# Designing an antibody Fv against a Corynebacterium helix-turn-helix protein

Target sequence: MAGHPRRKPDTYGLEIAAQMRSVLAAHNLRQRRVAELTSISTSQLSQYFRGEKSPTVDEFIEICIAMDIPPQEVFTKAIETVAARHRQIPGVEAYGATQRMMTGRS

Starting design, with each chain numbered sequentially: VH: QVQLVESGPGRVKPSQTLSLTCTVSGDSVSNIYVFWNWIRQPAGKELEWIGRIKASGSTKYNPSLKSRVTISVDRSKNEFSLTLNSVTAADTAVYFCGRGGRQGYIDYWGQGTLVTVSS VL: AIQMTQSPSTLSASVGDRVTITCRASQDIEKYLAWYQQKPGKAPKLLIYDATKLQSGVPTRFSGSGSGTEFTLTISSLQPDDFASYYCQQYVEGSTFGRGTKVEIK

A model of the two together, with the target as the first chain:
Amino acid sequence: MAGHPRRKPDTYGLEIAAQMRSVLAAHNLRQRRVAELTSISTSQLSQYFRGEKSPTVDEFIEICIAMDIPPQEVFTKAIETVAARHRQIPGVEAYGATQRMMTGRS
Amino acid sequence: QVQLVESGPGRVKPSQTLSLTCTVSGDSVSNIYVFWNWIRQPAGKELEWIGRIKASGSTKYNPSLKSRVTISVDRSKNEFSLTLNSVTAADTAVYFCGRGGRQGYIDYWGQGTLVTVSS
Amino acid sequence: AIQMTQSPSTLSASVGDRVTITCRASQDIEKYLAWYQQKPGKAPKLLIYDATKLQSGVPTRFSGSGSGTEFTLTISSLQPDDFASYYCQQYVEGSTFGRGTKVEIK
């Protein structure tokens, strides 16, 4: 902790920023509205939404509350999106067998 | 059930400080999803928003009152408070506390307490 | 600061009448407007939030419309319980209330 400045956003931080921008658009929200509902300045929020700086965990939760979206939904989507880019689709034997059993019930 | 109850003196002399407390039950002043508001209404006149506080201690005040107003929370007593300095007869009103949801409209109101500023 | 101009200041009506109250914002407040009912000696009661959404437990004869700078509260068929004062509130930047509309018996 001591001696390490806050790192610039990387893979996951950038994807979290992208997911937050997607929520703004989907909910037809302006950043000014998020600033009104949080303790975060408009200039700092702009940096967070552009991915120039990462919010703290408390700030991230506060932003999600202001946008009326569960924080876990934003976080999970970001992780899944990054994982999907870099993960080979599981083989049919491991995953296809399970999926076939579940869909075969119908 | 969320309930808000205002308490404080009913009369304050001019130039003195008005102090009110809102006691919260059925919710916590540490609730991060809400705002805690003070609103006032002079007899037969419009409602005036005084300000609000979040669980974090972050405040926002009506610009017309900002120089004289302080809102604070007491987590141990589950209360939030209003201080208004240098009162005049124009500050005579019914004072309400209110819980604002995450959008800012006020869904729970106290019943109000009359504060009269007179000699 | 955002000013709210509410009209009329007083309205005389009979039971069964359609009542319309208007509220104008000095600048764009999007949908961030609420309507309240207040009876003498009582705290205000929330009727409508986000311009059009009916609060739980409020009769369906109450409705809200508008966005941006012009907003309307409508009571489709006035009932004896509806003689009261009505206030609009903006919550896009701090909070400002309209001056109120007193609905009186004709």

All structures and binding outcomes here are computer predictions, not measurements.

## Step 1: light-chain glutamate 30 to leucine and tyrosine 91 to glutamate

Is this variant predicted to bind less well than the starting design? Yes, far less well. Originally, Glu30 in CDR-L1 forms a salt bridge with target Arg30, and the backbone of Tyr91 in CDR-L3 hydrogen-bonds to target Arg33. The variant has no reliable pose. Losing the charge pair may matter, but either substitution could be responsible. The starting sequence remains the working design.

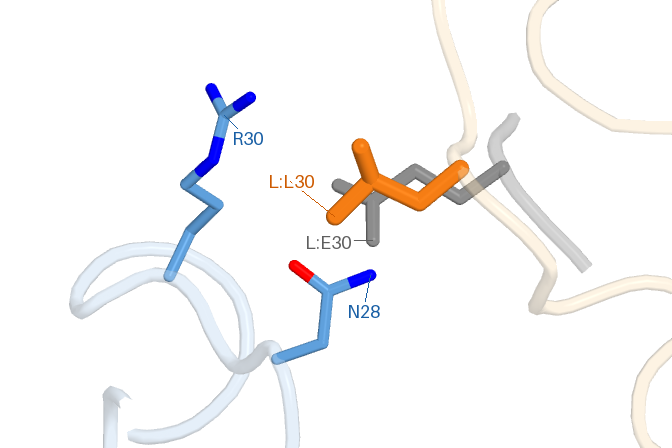
Light-chain glutamate 30 to leucine, with the old side chain gray, the new one orange, and target Asn28 and Arg30 blue. Dashes in these pictures mark polar contacts in a single prediction; the discussion ignores those that don't recur across predictions.

## Step 2: light-chain glutamate 93 to tyrosine

Does this substitution hurt predicted binding? No, binding is essentially unchanged. Glu93 in CDR-L3 forms a salt bridge with target Arg32, whereas tyrosine rests against target Arg32 and Glu36. The ring's packing may make up for the lost charge pair. Glu93 stays.

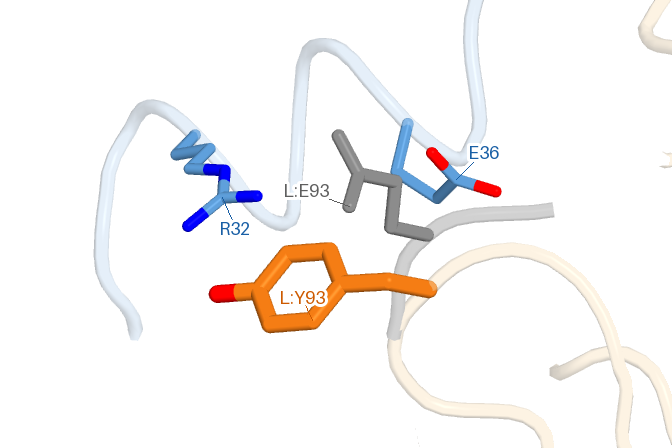
Light-chain glutamate 93 to tyrosine, near target Arg32 and Glu36.

## Step 3: light-chain valine 92 to aspartate

Is this variant expected to at least match the working design? Yes, and it surpasses it. Val92 only grazes target Arg33 and Glu36. Aspartate forms a salt bridge with target Arg32, and its backbone hydrogen-bonds to Arg33. A short acidic side chain seems well suited to this arginine-rich end of a target helix. Asp92 joins the working design.

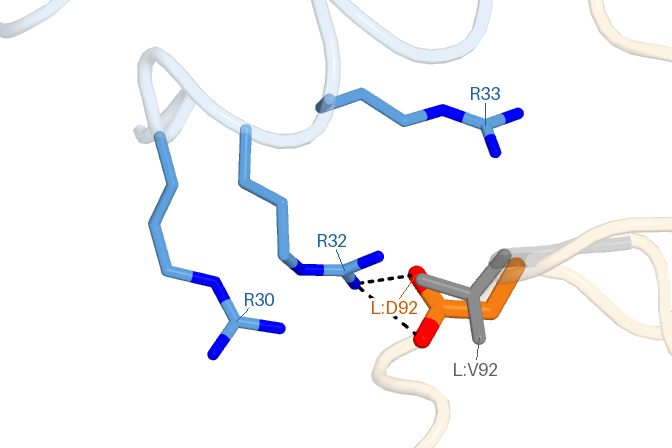
Light-chain valine 92 to aspartate, near target Arg30, Arg32 and Arg33.

## Step 4: heavy-chain tyrosine 33 to arginine and light-chain aspartate 92 to threonine

Is this variant predicted to bind less well than the working design? Yes, less well. In CDR-H1, arginine lies against target Ile65 as Tyr33 does. Thr92, however, gives up the salt bridge to target Arg32 and the backbone hydrogen bond to target Arg33. That loss is a plausible cause, though a charge beside hydrophobic Ile65 may also cost something. Neither substitution is kept.

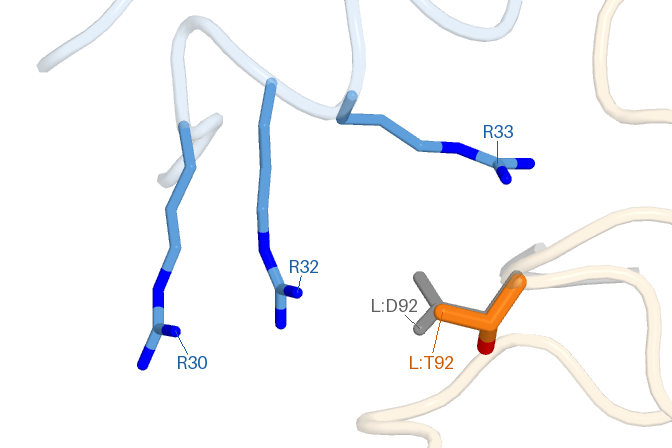
Light-chain aspartate 92 to threonine, near target Arg30, Arg32 and Arg33.

## Step 5: light-chain glutamate 93 to histidine

Does histidine here weaken modelled binding? No, it stays about the same. With Asp92 paired to target Arg32, Glu93 now only brushes target Arg32 and Glu36. Histidine packs against Arg32 and hydrogen-bonds to it, as does the backbone of light-chain Asp92. These added contacts bring no clear benefit, and Glu93 remains.

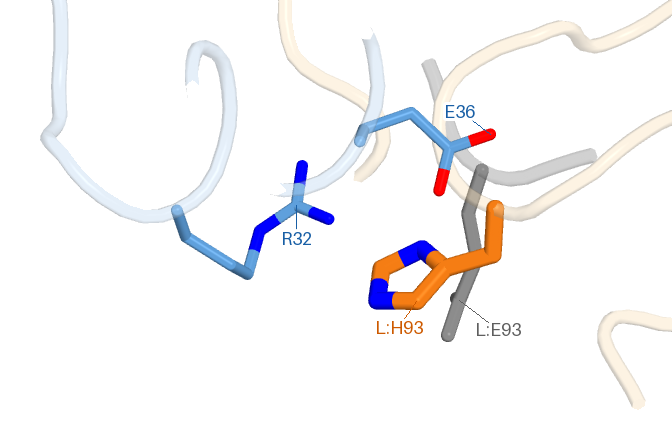
Light-chain glutamate 93 to histidine, near target Arg32 and Glu36.

## Step 6: heavy-chain arginine 52 to lysine and light-chain glycine 94 to leucine

Does this variant hold its own against the working design? Yes, it is predicted to match it. Lys52 in CDR-H2 retains arginine's salt bridge with target Glu36 but loses the hydrogen bond to that residue's backbone. Leu94 in CDR-L3 bonds to Glu36 through its own backbone, as glycine does. Heavy-chain Lys60 trades its Glu36 salt bridge for a hydrogen bond to the backbone of target Thr38. Keeping a positive partner for Glu36 may be enough. The pair is not adopted.

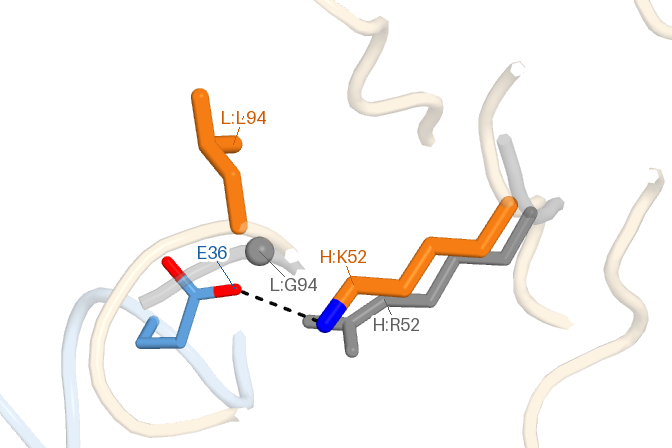
Heavy-chain arginine 52 to lysine and light-chain glycine 94 to leucine, around target Glu36.

## Step 7: heavy-chain arginine 102 to tyrosine

Is this variant expected to bind less well than the working design? No, just as well. Arg102 in CDR-H3 lies against target Ile65 and forms a salt bridge with Asp68 in a target loop. Tyrosine contacts both and hydrogen-bonds to Asp68, while heavy-chain Gln103 loses its side-chain bond to target Arg33. A bulky hydrogen-bond donor apparently serves here without a charge. Arg102 is retained.

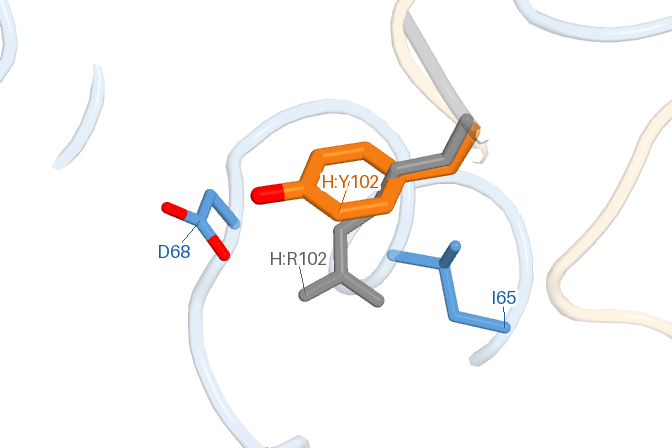
Heavy-chain arginine 102 to tyrosine, near target Ile65 and Asp68.

## Step 8: light-chain tyrosine 32 to aspartate

Does this substitution hurt predicted binding? Yes, severely. Tyr32 in CDR-L1 lies against target Arg33, and with aspartate no dependable pose emerges. Although an acid might seem a natural partner, this arginine probably favors the broad face of an aromatic ring, which aspartate cannot supply. Tyr32 stays.

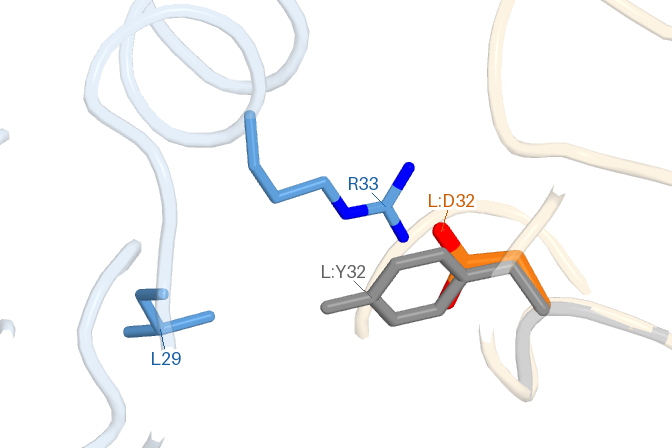
Light-chain tyrosine 32 to aspartate, laid onto the earlier design's pose near target Leu29 and Arg33.

## Step 9: heavy-chain isoleucine 32 to lysine and glutamine 103 to leucine

Is this variant predicted to be at least as good as the working design? No, it falls far short. Ile32 in CDR-H1 makes a hydrophobic contact with target Ile65, and Gln103 in CDR-H3 hydrogen-bonds to target Arg33 through both backbone and side chain. The variant cannot be placed with confidence. A charge against Ile65 or a nonpolar group beside Arg33 could each be unfavorable, and this step cannot separate them. Both are discarded.

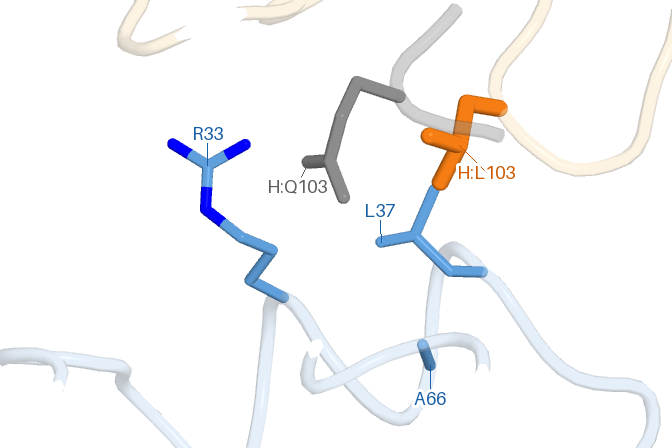
Heavy-chain glutamine 103 to leucine, near target Arg33, Leu37 and Ala66.

## Step 10: heavy-chain tyrosine 33 to aspartate and arginine 52 to lysine

Is modelled binding weaker than in the working design? Yes, it is weaker. Asp33 hardly reaches target Ile65, which tyrosine packs against. Lys52 again keeps the salt bridge to target Glu36 without the backbone bond. Heavy-chain Lys60 loses its Glu36 salt bridge, while heavy-chain Lys54 and Ser58 settle against target Thr38 and Ser39, respectively. Since Lys52 was tolerated in step 6, albeit with another partner, the lost Ile65 packing is the likelier cause. The working design is unchanged.

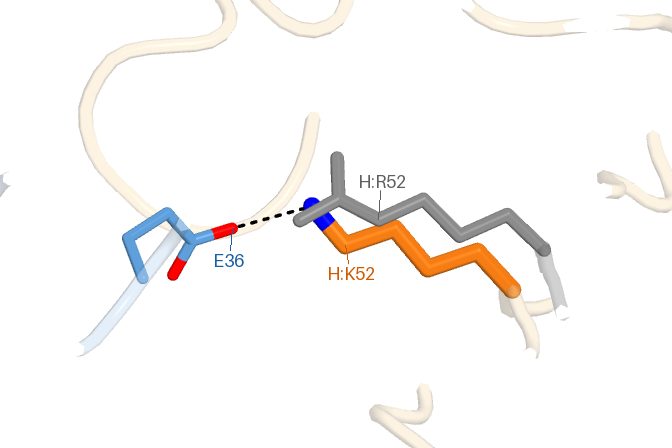
Heavy-chain arginine 52 to lysine, near target Glu36.

## Step 11: light-chain tyrosine 91 to leucine and glutamate 93 to serine

Do these substitutions hurt predicted binding? No, they help. Leu91 preserves the backbone hydrogen bond to target Arg33, and Ser93, like glutamate, makes only glancing contact with target Glu36. Heavy-chain Gln103 gains a hydrogen bond to the backbone of target Ala66. The contacts at the substituted positions do not explain the gain, though smaller side chains may let the loops settle better. Both are carried forward.

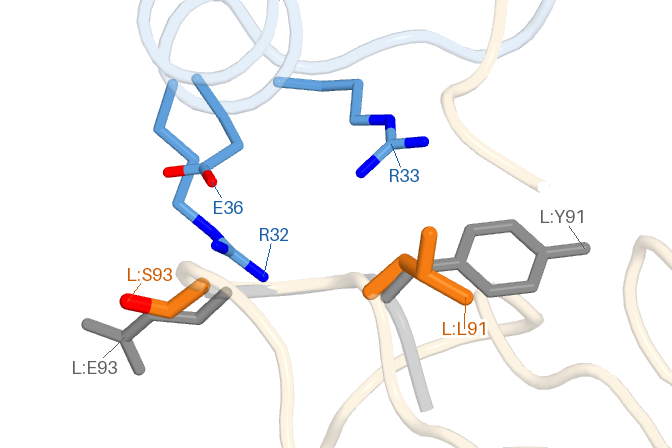
Light-chain tyrosine 91 to leucine and glutamate 93 to serine, near target Arg32, Arg33 and Glu36.

## Step 12: heavy-chain glutamine 103 to threonine and light-chain serine 93 to glutamate

Does this variant reach the level of the working design? Yes, it is computed to bind about equally well. Thr103 keeps the backbone hydrogen bond to target Arg33 but lacks glutamine's side-chain bonds to target Arg33 and Ala66. Glu93 remains at the fringe of target Glu36, and heavy-chain Arg102 gains packing against target Asp68. The result hints that Leu91 mattered more than Ser93 in step 11, without isolating it. Neither substitution is adopted.

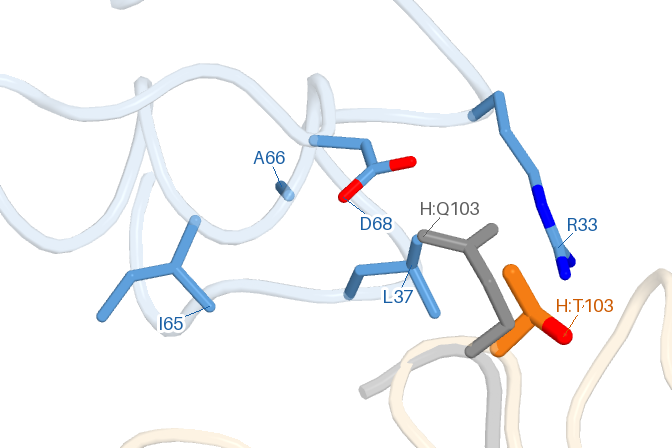
Heavy-chain glutamine 103 to threonine, near target Arg33, Leu37, Ile65, Ala66 and Asp68.

## Step 13: heavy-chain glycine 104 to leucine and light-chain glycine 94 to arginine

Is this variant predicted to bind less well than the working design? No, it binds better. Gly104 in CDR-H3 has no lasting target contact, whereas leucine packs against target Leu37. Arg94 keeps the backbone hydrogen bond to target Glu36 and adds a salt bridge to it.

Elsewhere in the heavy chain, Lys60 exchanges its Glu36 salt bridge for a bond to the backbone of target Thr38, Arg102 packs against target Asp68, and Gln103 releases target Ala66. Both new side chains complement their partners, so either or both may account for the gain. Both enter the working design.

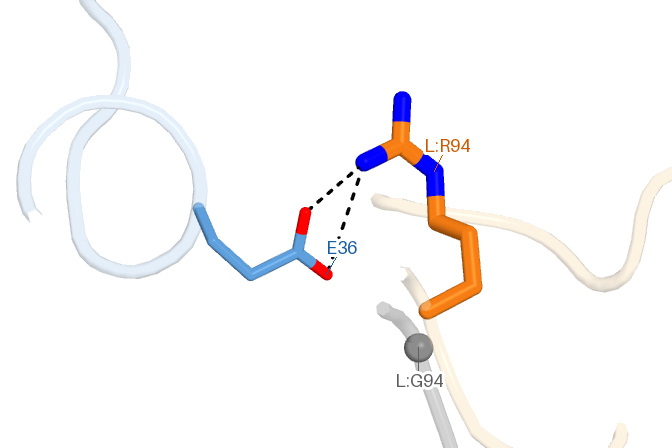
Light-chain glycine 94 to arginine, near target Glu36.

## Step 14: heavy-chain glutamine 103 to threonine

Does this substitution alone hurt predicted binding? No, it makes little difference. Threonine again loses the side-chain hydrogen bond to target Arg33 and keeps the backbone one, while heavy-chain Arg102 gains a bond to the backbone of target Ala66. Glutamine's amide thus appears dispensable, at least with a small polar replacement. Gln103 stays.

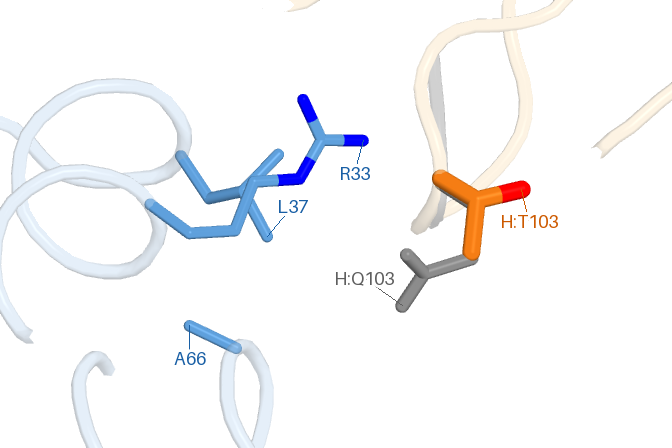
Heavy-chain glutamine 103 to threonine, near target Arg33, Leu37 and Ala66.

## Step 15: heavy-chain serine 30 to leucine and light-chain tyrosine 32 to tryptophan

Is this variant expected to be at least as good as the working design? Yes, it matches it. Neither serine nor leucine at this CDR-H1 position contacts the target consistently. Trp32 keeps tyrosine's packing against target Arg33 and also reaches target Leu29. Together with step 8, this suggests that an aromatic ring matters but a larger one adds little. The pair is not kept.

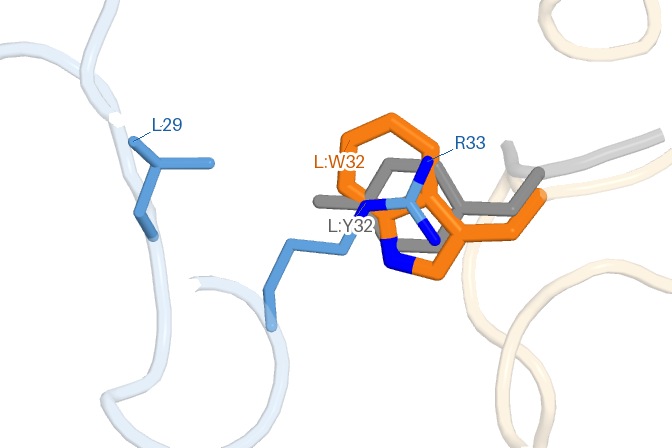
Light-chain tyrosine 32 to tryptophan, near target Leu29 and Arg33.

## The resulting design

The best design comes from step 13. It carries heavy-chain Leu104 and light-chain Leu91, Asp92, Ser93 and Arg94. It is predicted to bind far better than the start, with a confidently modelled interface.

Final sequence: VH: QVQLVESGPGRVKPSQTLSLTCTVSGDSVSNIYVFWNWIRQPAGKELEWIGRIKASGSTKYNPSLKSRVTISVDRSKNEFSLTLNSVTAADTAVYFCGRGGRQLYIDYWGQGTLVTVSS VL: AIQMTQSPSTLSASVGDRVTITCRASQDIEKYLAWYQQKPGKAPKLLIYDATKLQSGVPTRFSGSGSGTEFTLTISSLQPDDFASYYCQQLDSRSTFGRGTKVEIK

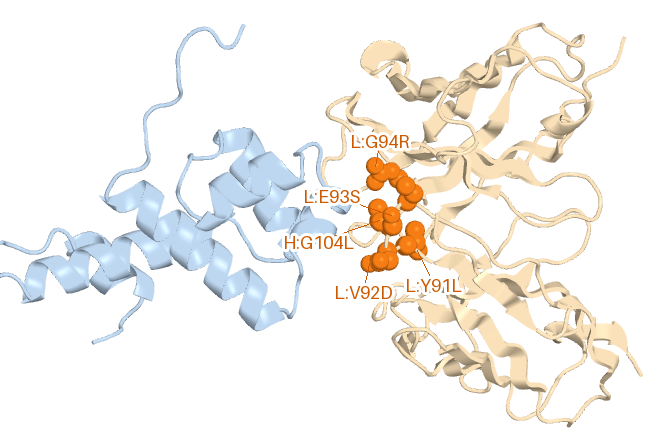
The whole final complex, with the target pale blue, the binder pale orange, and side chains that differ from the start as orange spheres.

## What this target wants from a binder

Around the target's arginines, the predictions favor aspartate at light-chain 92 for Arg32 and an aromatic ring at light-chain 32 for Arg33. Light-chain Glu30 pairs with Arg30, and the backbones of light-chain Leu91 and heavy-chain Gln103 also hold Arg33.

For the target's acidic residues, they favor positive partners: heavy-chain 52 and light-chain Arg94 for Glu36, and heavy-chain Lys54 for Glu62. Asp68 accepts either arginine or tyrosine at heavy-chain 102.

For its hydrophobic patches, they favor nonpolar or aromatic side chains: heavy-chain Phe35 and Leu104 against Leu37, and heavy-chain Ile32 and Tyr33 against Ile65. Light-chain 93 tolerates varied side chains.

The clearest thing to avoid is aspartate in place of the ring at light-chain 32. The predictions also argue against charges at heavy-chain 32 or 33 or light-chain 91, leucine at heavy-chain 103, and removing the acids at light-chain 30 or 92, although each of these was tried only alongside another substitution.